# Minibinder design against a Flavobacterium RelE/ParE toxin

The starting design was a 63-residue minibinder that laid its second and third helices against a type II toxin-antitoxin system RelE/ParE family toxin from Flavobacterium.

Target sequence: MEVIWTEKAEKTYSKNYEYLVENWSLTIAEKFDEEVLKTIDIISKNPHLGLYNRDFDFSSILVVKQITLFYTVVGGKILLLLFHDNRQKEVKDLF

Starting design: MPFEISEEEFEKLFEKAKKFFDDEKIERKVKKLKKAAKKNPKKAKLMFLLFEIRVEYLEIKSQ

Predicted structure:
């Protein structure tokens, strides 16, 4: 399944990478990059693996313990919506 | 309870959404979002943002 990056997903991906460099280490930020690629490959093959919210038609999947990827399926393609920093507590309340 | 998203922002997003979703689907999302906003405003804000991102993508694709 084709994967499409929204502008917001690109921006939040970059912001989270920078956050990891500043607050953890370059090694951890590079691990985040690797986990992003693996996660996208996984959901491209099986988009139903994430936690699904039927009311708003989005799914979520952990990339690393600090960062959750939100996505949806639109027109037979995977649309990446947001890389969310889990320290912002809103994600826990979704589930 | 007050909804953290301004009424203007709310109206603007759901007017855009009418291009891609029928009125019944939009009405259900509005009701659910308002219910969520009363119970957990932070959750409602995130749900609004995720829907906004999808609508903005659909608008770009339709150009």
């Amino acid at each position: 399944m084709e994967v499409i990056w929204t502008e917001k997903a690109e921006k939040t991906y970059s912001k989270n990478y920078e956050y990891l460099v500043e607050n953890w280490s370059l090694t951890i930020a590079e691990k985040f990059d690797e986990e992003v690629l693996k996660t996208i490959d996984i959901i491209s093959k099986n988009p139903h693996l994430g936690l699904y919210n039927r009311d708003f038609d989005f799914s979520s999947i952990l990339v690393v313990k600090q960062i959750t990827l939100f996505y949806t399926v639109v027109g037979g393609k995977i649309l990446l919506l947001l890389f969310h920093d889990n320290r912002q507590k809103e994600v826990k309340d979704l589930f | 309870m007050p909804f953290e998203i301004s009424e203007e922002e709310f109206e603007k997003l759901f007017e855009k959404a009418k291009k891609f979703f029928d009125d019944e689907k939009i009405e259900r999302k509005v009701k659910k979002l308002k219910k969520a906003a009363k119970k957990n405003p932070k959750k409602a804000k995130l749900m609004f943002l995720l829907f906004e991102i999808r609508v903005e993508y659909l608008e770009i694709k339709s150009q």

Binder helix 3 crossed the target's strands, setting L46, L50, I53 and Y57 against a largely hydrophobic surface that included target I4, F70, L79, L81 and L82. From binder helix 2, K29, K32 and L33 met the target loop carrying D55 and F56. All structures and outcomes were computed, not measured, with each effect judged by comparing predicted interfaces.

## The strand surface and the loop beside it

Trial 1 made Y57M in helix 3, where the tyrosine rested on target I4 and L79. The variant was predicted to bind worse than the start. It had no reliable placement on the target, suggesting that a flexible chain could not stand in for the ring.

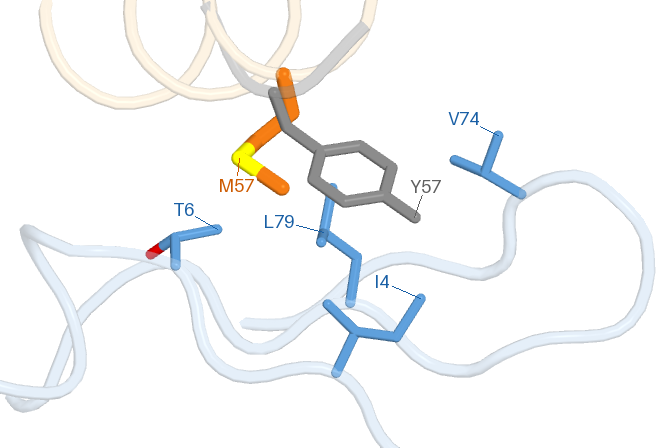
Y57M is shown near target I4, T6, V74 and L79, with the old side chain gray, the new one orange and target residues blue. Each close-up shows one of several predicted models, with close polar atoms joined by dashes; only those that persist from model to model count as bonds in the text.

Trial 2 removed the hydroxyl from the same tyrosine with Y57F. The modelled interaction was essentially unchanged, and the start remained the current lead. Phenylalanine kept target I4 and L79 and also reached T6, so the hydroxyl appeared dispensable.

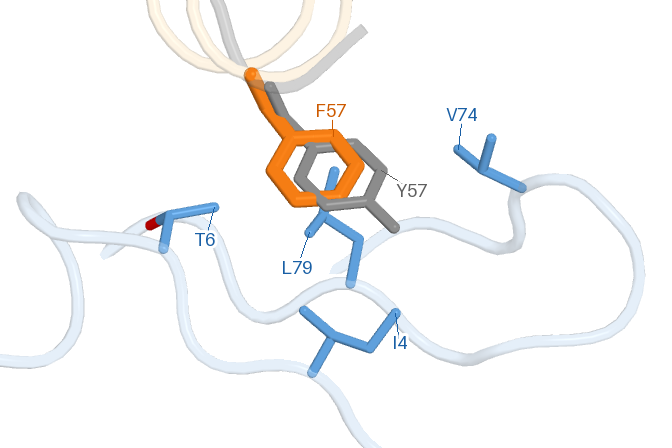
Y57F is shown with target I4, T6, V74 and L79.

Trial 3 combined K32E, K42A, Y57L and L58F. Besides Y57, this changed binder K32, which formed a salt bridge with target D55 and touched F56; K42, which had no stable contact; and L58, which grazed target V74. The design ranked far lower, and its pose was uncertain. Repulsion from target D55 and loss of the ring were plausible causes, but the effects could not be separated.

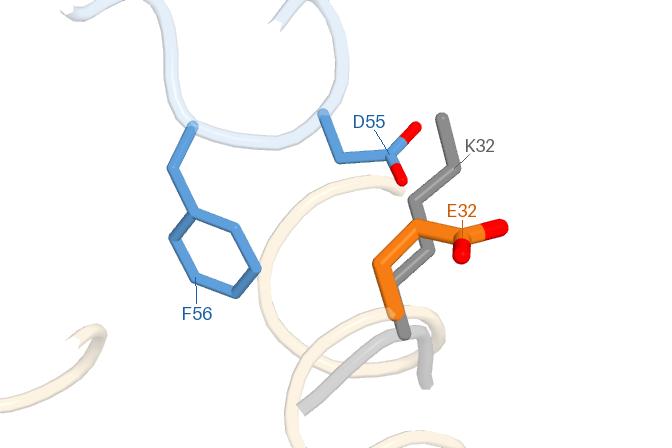
K32E is shown beside target D55 and F56.

Trial 4 made K42Y, K43H and L46Y early in helix 3. Binder K43 had hydrogen-bonded to the backbone of target D93 and touched L94, while binder L46 lay against target F70 and L94. The combination was computed to be unfavorable. No dependable pose emerged to distinguish crowding from loss of the hydrogen bond.

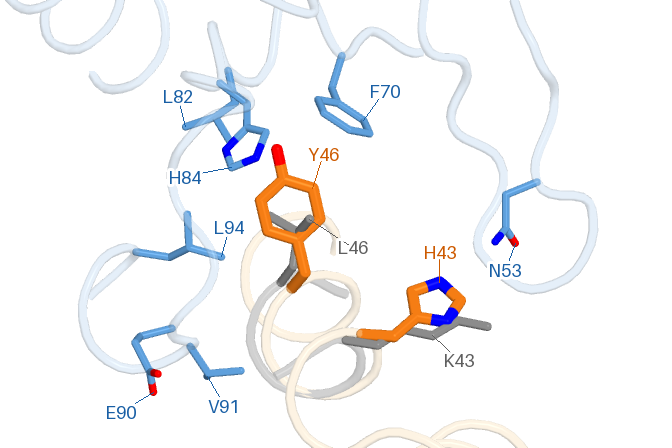
L46Y and K43H are shown near target F70, L82, H84 and L94.

Trial 5 tested L33I in helix 2, where leucine touched target F56. The variant was expected to be a weaker binder and could not be placed with confidence. Since both side chains are hydrophobic and equal in size, the position of the branch probably mattered.

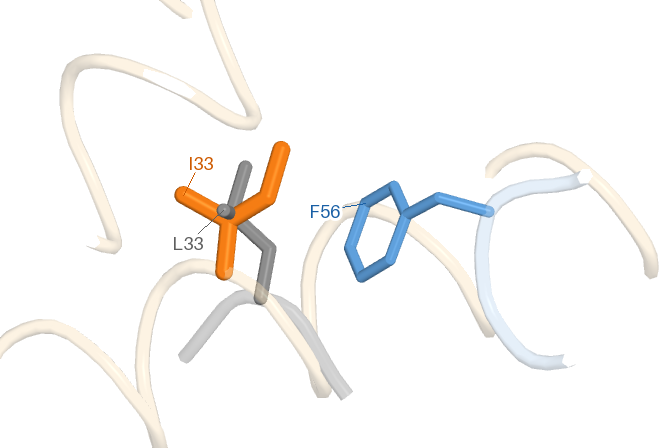
L33I is shown beside target F56.

In trial 6, K32R replaced the lysine that contacted target D55 and F56. It ranked level with the current lead and was not kept. Arginine left target F56 but preserved the salt bridge, consistent with one positive side chain substituting for another.

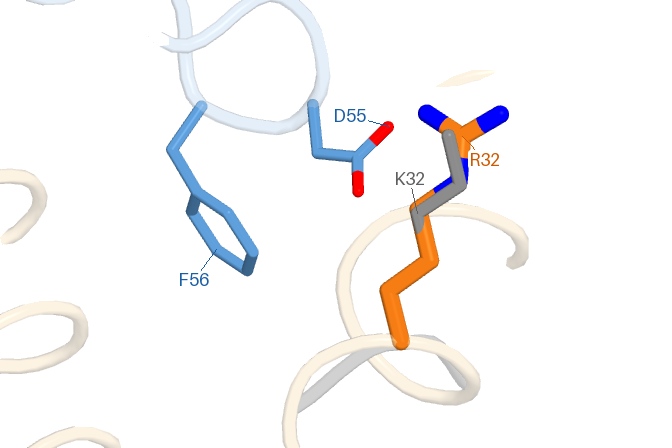
K32R is shown with target D55 and F56.

Trial 7 made Y57H, again over target I4 and L79. Predicted binding was about the same, and tyrosine stayed. Histidine touched target T6 and L79, while binder K29 lost contact with target F56. With phenylalanine and histidine tolerated and methionine disfavored, a flat ring seemed to be the useful feature.

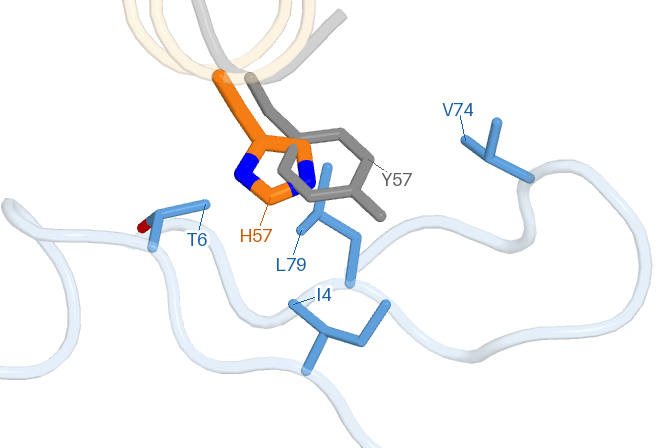
Y57H is shown with target I4, T6, V74 and L79.

Trial 8 enlarged the leucine against target F70 and L94 through L46W. The modelled interaction got weaker. The pose was unresolved, though the indole may have been too bulky for this site.

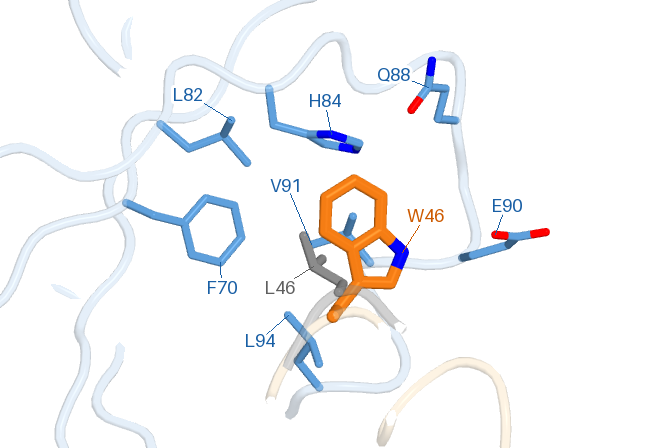
L46W is shown near target F70, L82, H84 and L94.

Trial 9 made K29L, replacing a lysine that hydrogen-bonded to the backbone of target D55 and touched F56. This design was predicted to bind better and became the current lead. Leucine kept only the contact with target F56, suggesting that a nonpolar neighbor for that ring was worth more than the hydrogen bond.

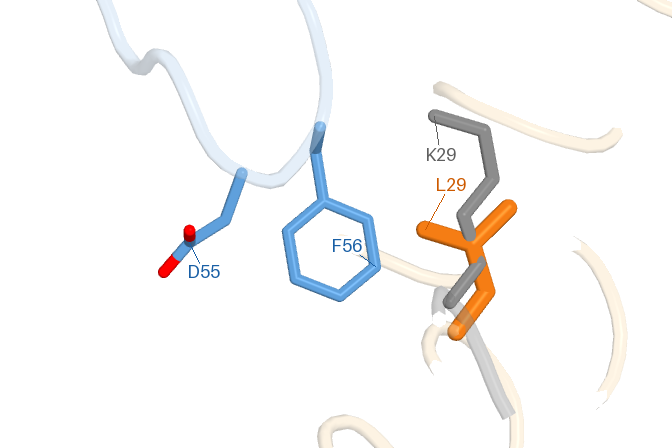
K29L is shown beside target D55 and F56.

## Helix 3 along the target's strands

Trial 10 introduced I53T, where isoleucine met target T6, K8 and L81. The edit was computed to be neutral and was not adopted. Threonine held the same partners, and binder L46 gained target L82. This partly polar site apparently accepted either beta-branched residue.

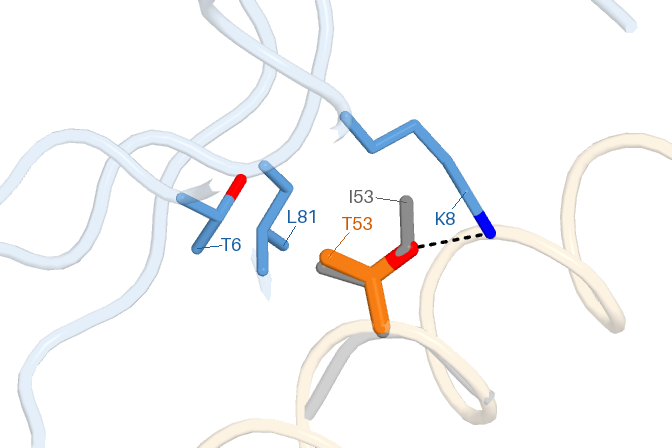
I53T is shown with target T6, K8 and L81.

Trial 11 exchanged a leucine touching target L82 for an acid, L49D. The design ranked higher and became the current lead. Aspartate made no lasting target contact, but binder L46 gained target L82 and H84. A small shift in how the helix sat may have helped; the aspartate's own contacts did not explain the gain.

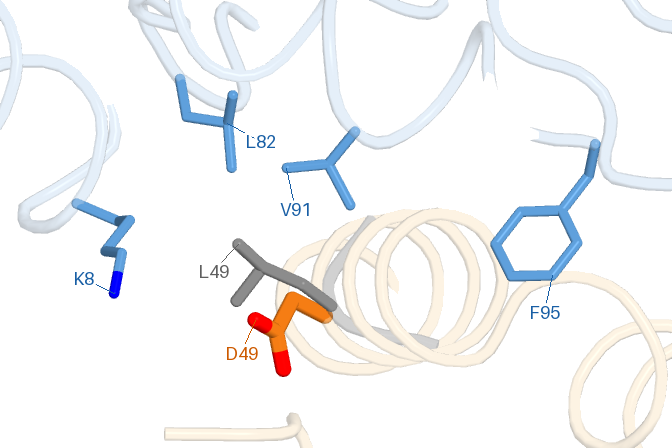
L49D is shown near target K8, L82, V91 and F95.

Trial 12 combined M47I, L50T and R54Y. Binder M47 had touched target F56, and binder L50 sat among target F58, F70, L81 and L82. Binder R54 formed a salt bridge with target D57 and reached V74. The modelled interaction got stronger, and all three edits were carried forward.

Binder I47 kept target F56, and T50 retained the leucine's partners except target L82. The new Y54 hydrogen-bonded to target D57 and lay across T72, V74 and L81. Elsewhere, binder F51 gained target F56 and binder L29 gained target D55, while binder K32, L46 and Y57 lost target F56, L82 and V74, respectively. Tyrosine's broad coverage was a plausible contributor, although no variant isolated it.

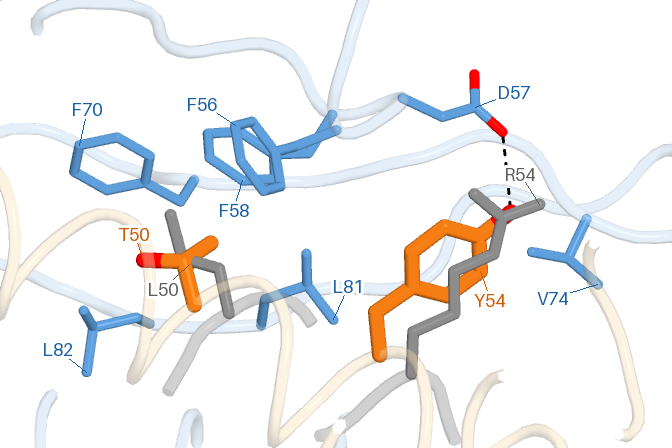
R54Y and L50T are shown with target D57, F58, F70, V74 and L81.

Trial 13 tested L58F alone, at the leucine that only brushed target V74. The variant was predicted to bind far worse. Phenylalanine did engage target V74, but binder Y54 lost that residue and binder Y57 lost target I4. The larger ring likely disturbed its neighbors, and it may also have contributed in trial 3.

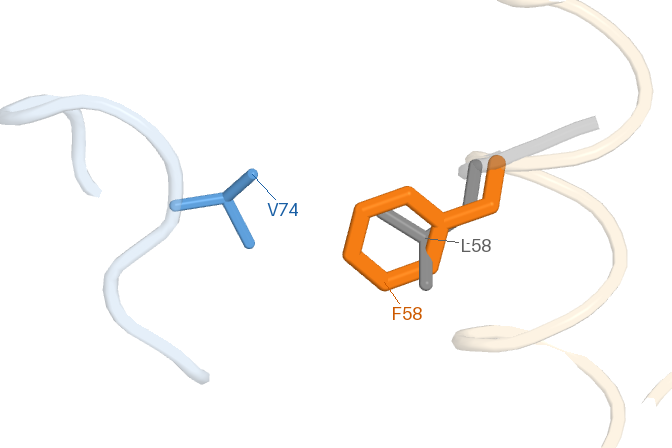
L58F is shown beside target V74.

## Both helices around target F56 and D57

Trial 14 made L29V, F51I and Y54N. Binder L29 had touched target D55 and F56, binder F51 also met F56, and binder Y54 spanned target D57, T72, V74 and L81. The result was expected to be a much weaker binder, with no trustworthy pose. Shrinking all three side chains probably removed too much contact surface, though no single edit could be blamed.

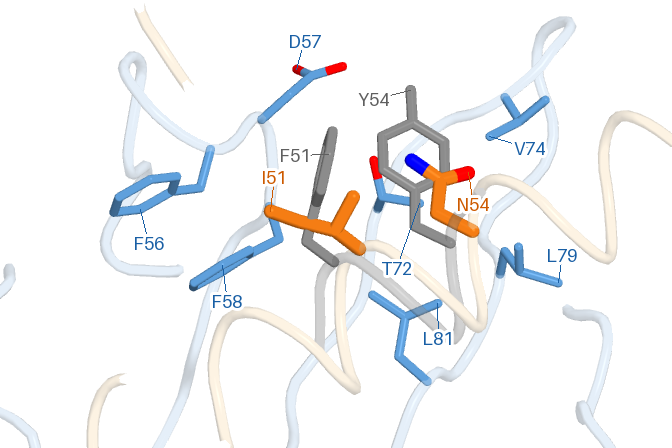
Y54N and F51I are shown with target F56, D57, T72, V74 and L81.

Trial 15 combined L29A, K32I, I53T and I60K. Binder L29 lay against target D55 and F56, and binder K32 paired with D55. Binder I53 touched target T6, K8, L81 and L82, whereas I60 had no consistent partner. The set was computed to be favorable and became the current lead.

Binder A29 still touched target F56, I32 met target D55 and F56, T53 kept target T6, K8 and L81, and K60 remained unengaged. Binder K25 gained a hydrogen bond to the backbone of target R54, while binder Y54 lost target V74. A smaller residue at 29 with a hydrophobic one at 32 may have let helix 2 fit the loop more closely, but the gain belonged to the set.

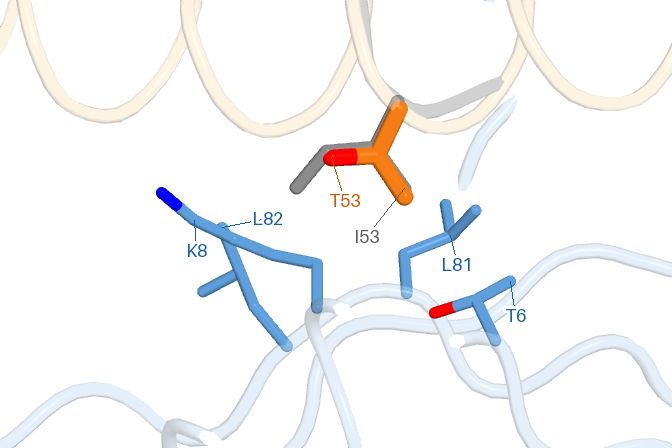
I53T is shown with target T6, K8, L81 and L82.

Trial 16 made L46K, I47F and Y54E. Binder L46 had contacted target F70, L82 and H84, I47 met target F56, and Y54 hydrogen-bonded to target D57 while covering T72 and L81. The design ranked far lower and had no reliable placement. A charge on the hydrophobic patch, an acid beside target D57 and extra bulk at target F56 could each have contributed.

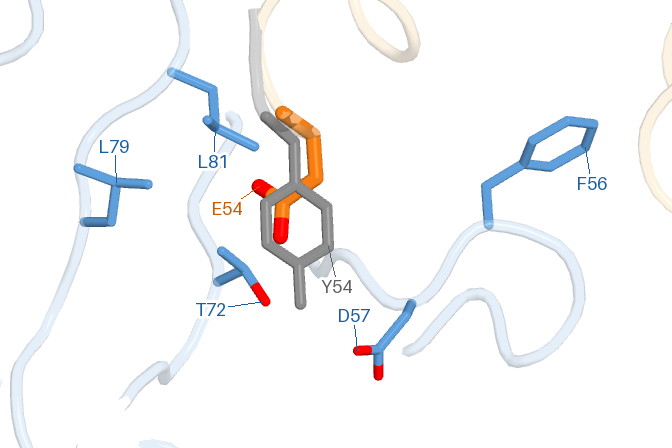
Y54E is laid onto the earlier design's pose, with target F56, D57, T72, L79 and L81.

## The whole interface

The best design came from trial 15 and differed from the start by K29A, K32I, M47I, L49D, L50T, I53T, R54Y and I60K. It was predicted to bind far better than the start, with a confidently modelled interface that also included a salt bridge from binder R28 to target D55.

Final design: MPFEISEEEFEKLFEKAKKFFDDEKIERAVKILKKAAKKNPKKAKLIFDTFETYVEYLEKKSQ

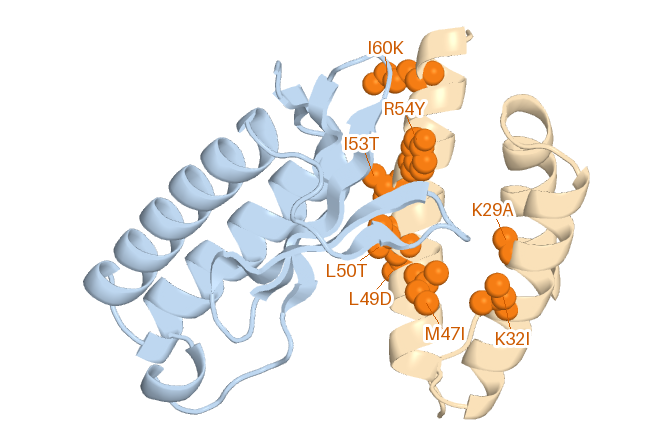
The final complex is shown with the target pale blue, the binder pale orange and the side chains that differ from the start as orange spheres.

The predictions favored a nonpolar cradle for target F56, built from binder A29, I32, L33, I47 and F51, with binder K25 and R28 making polar contacts to the same loop. Along the strands, they favored leucine at binder position 46, tyrosine at 54 to combine surface contact with a hydrogen bond to target D57, and an aromatic ring at 57 near target L79. Threonine was accommodated at binder positions 50 and 53, and aspartate was preferred over leucine at 49.

The single edits predicted to weaken binding were isoleucine at 33, tryptophan at 46, methionine at 57 and, most sharply, phenylalanine at 58. On the less direct evidence of combined edits, the predictions also argued against an acid at 32, tyrosine or lysine at 46, and asparagine or glutamate at 54.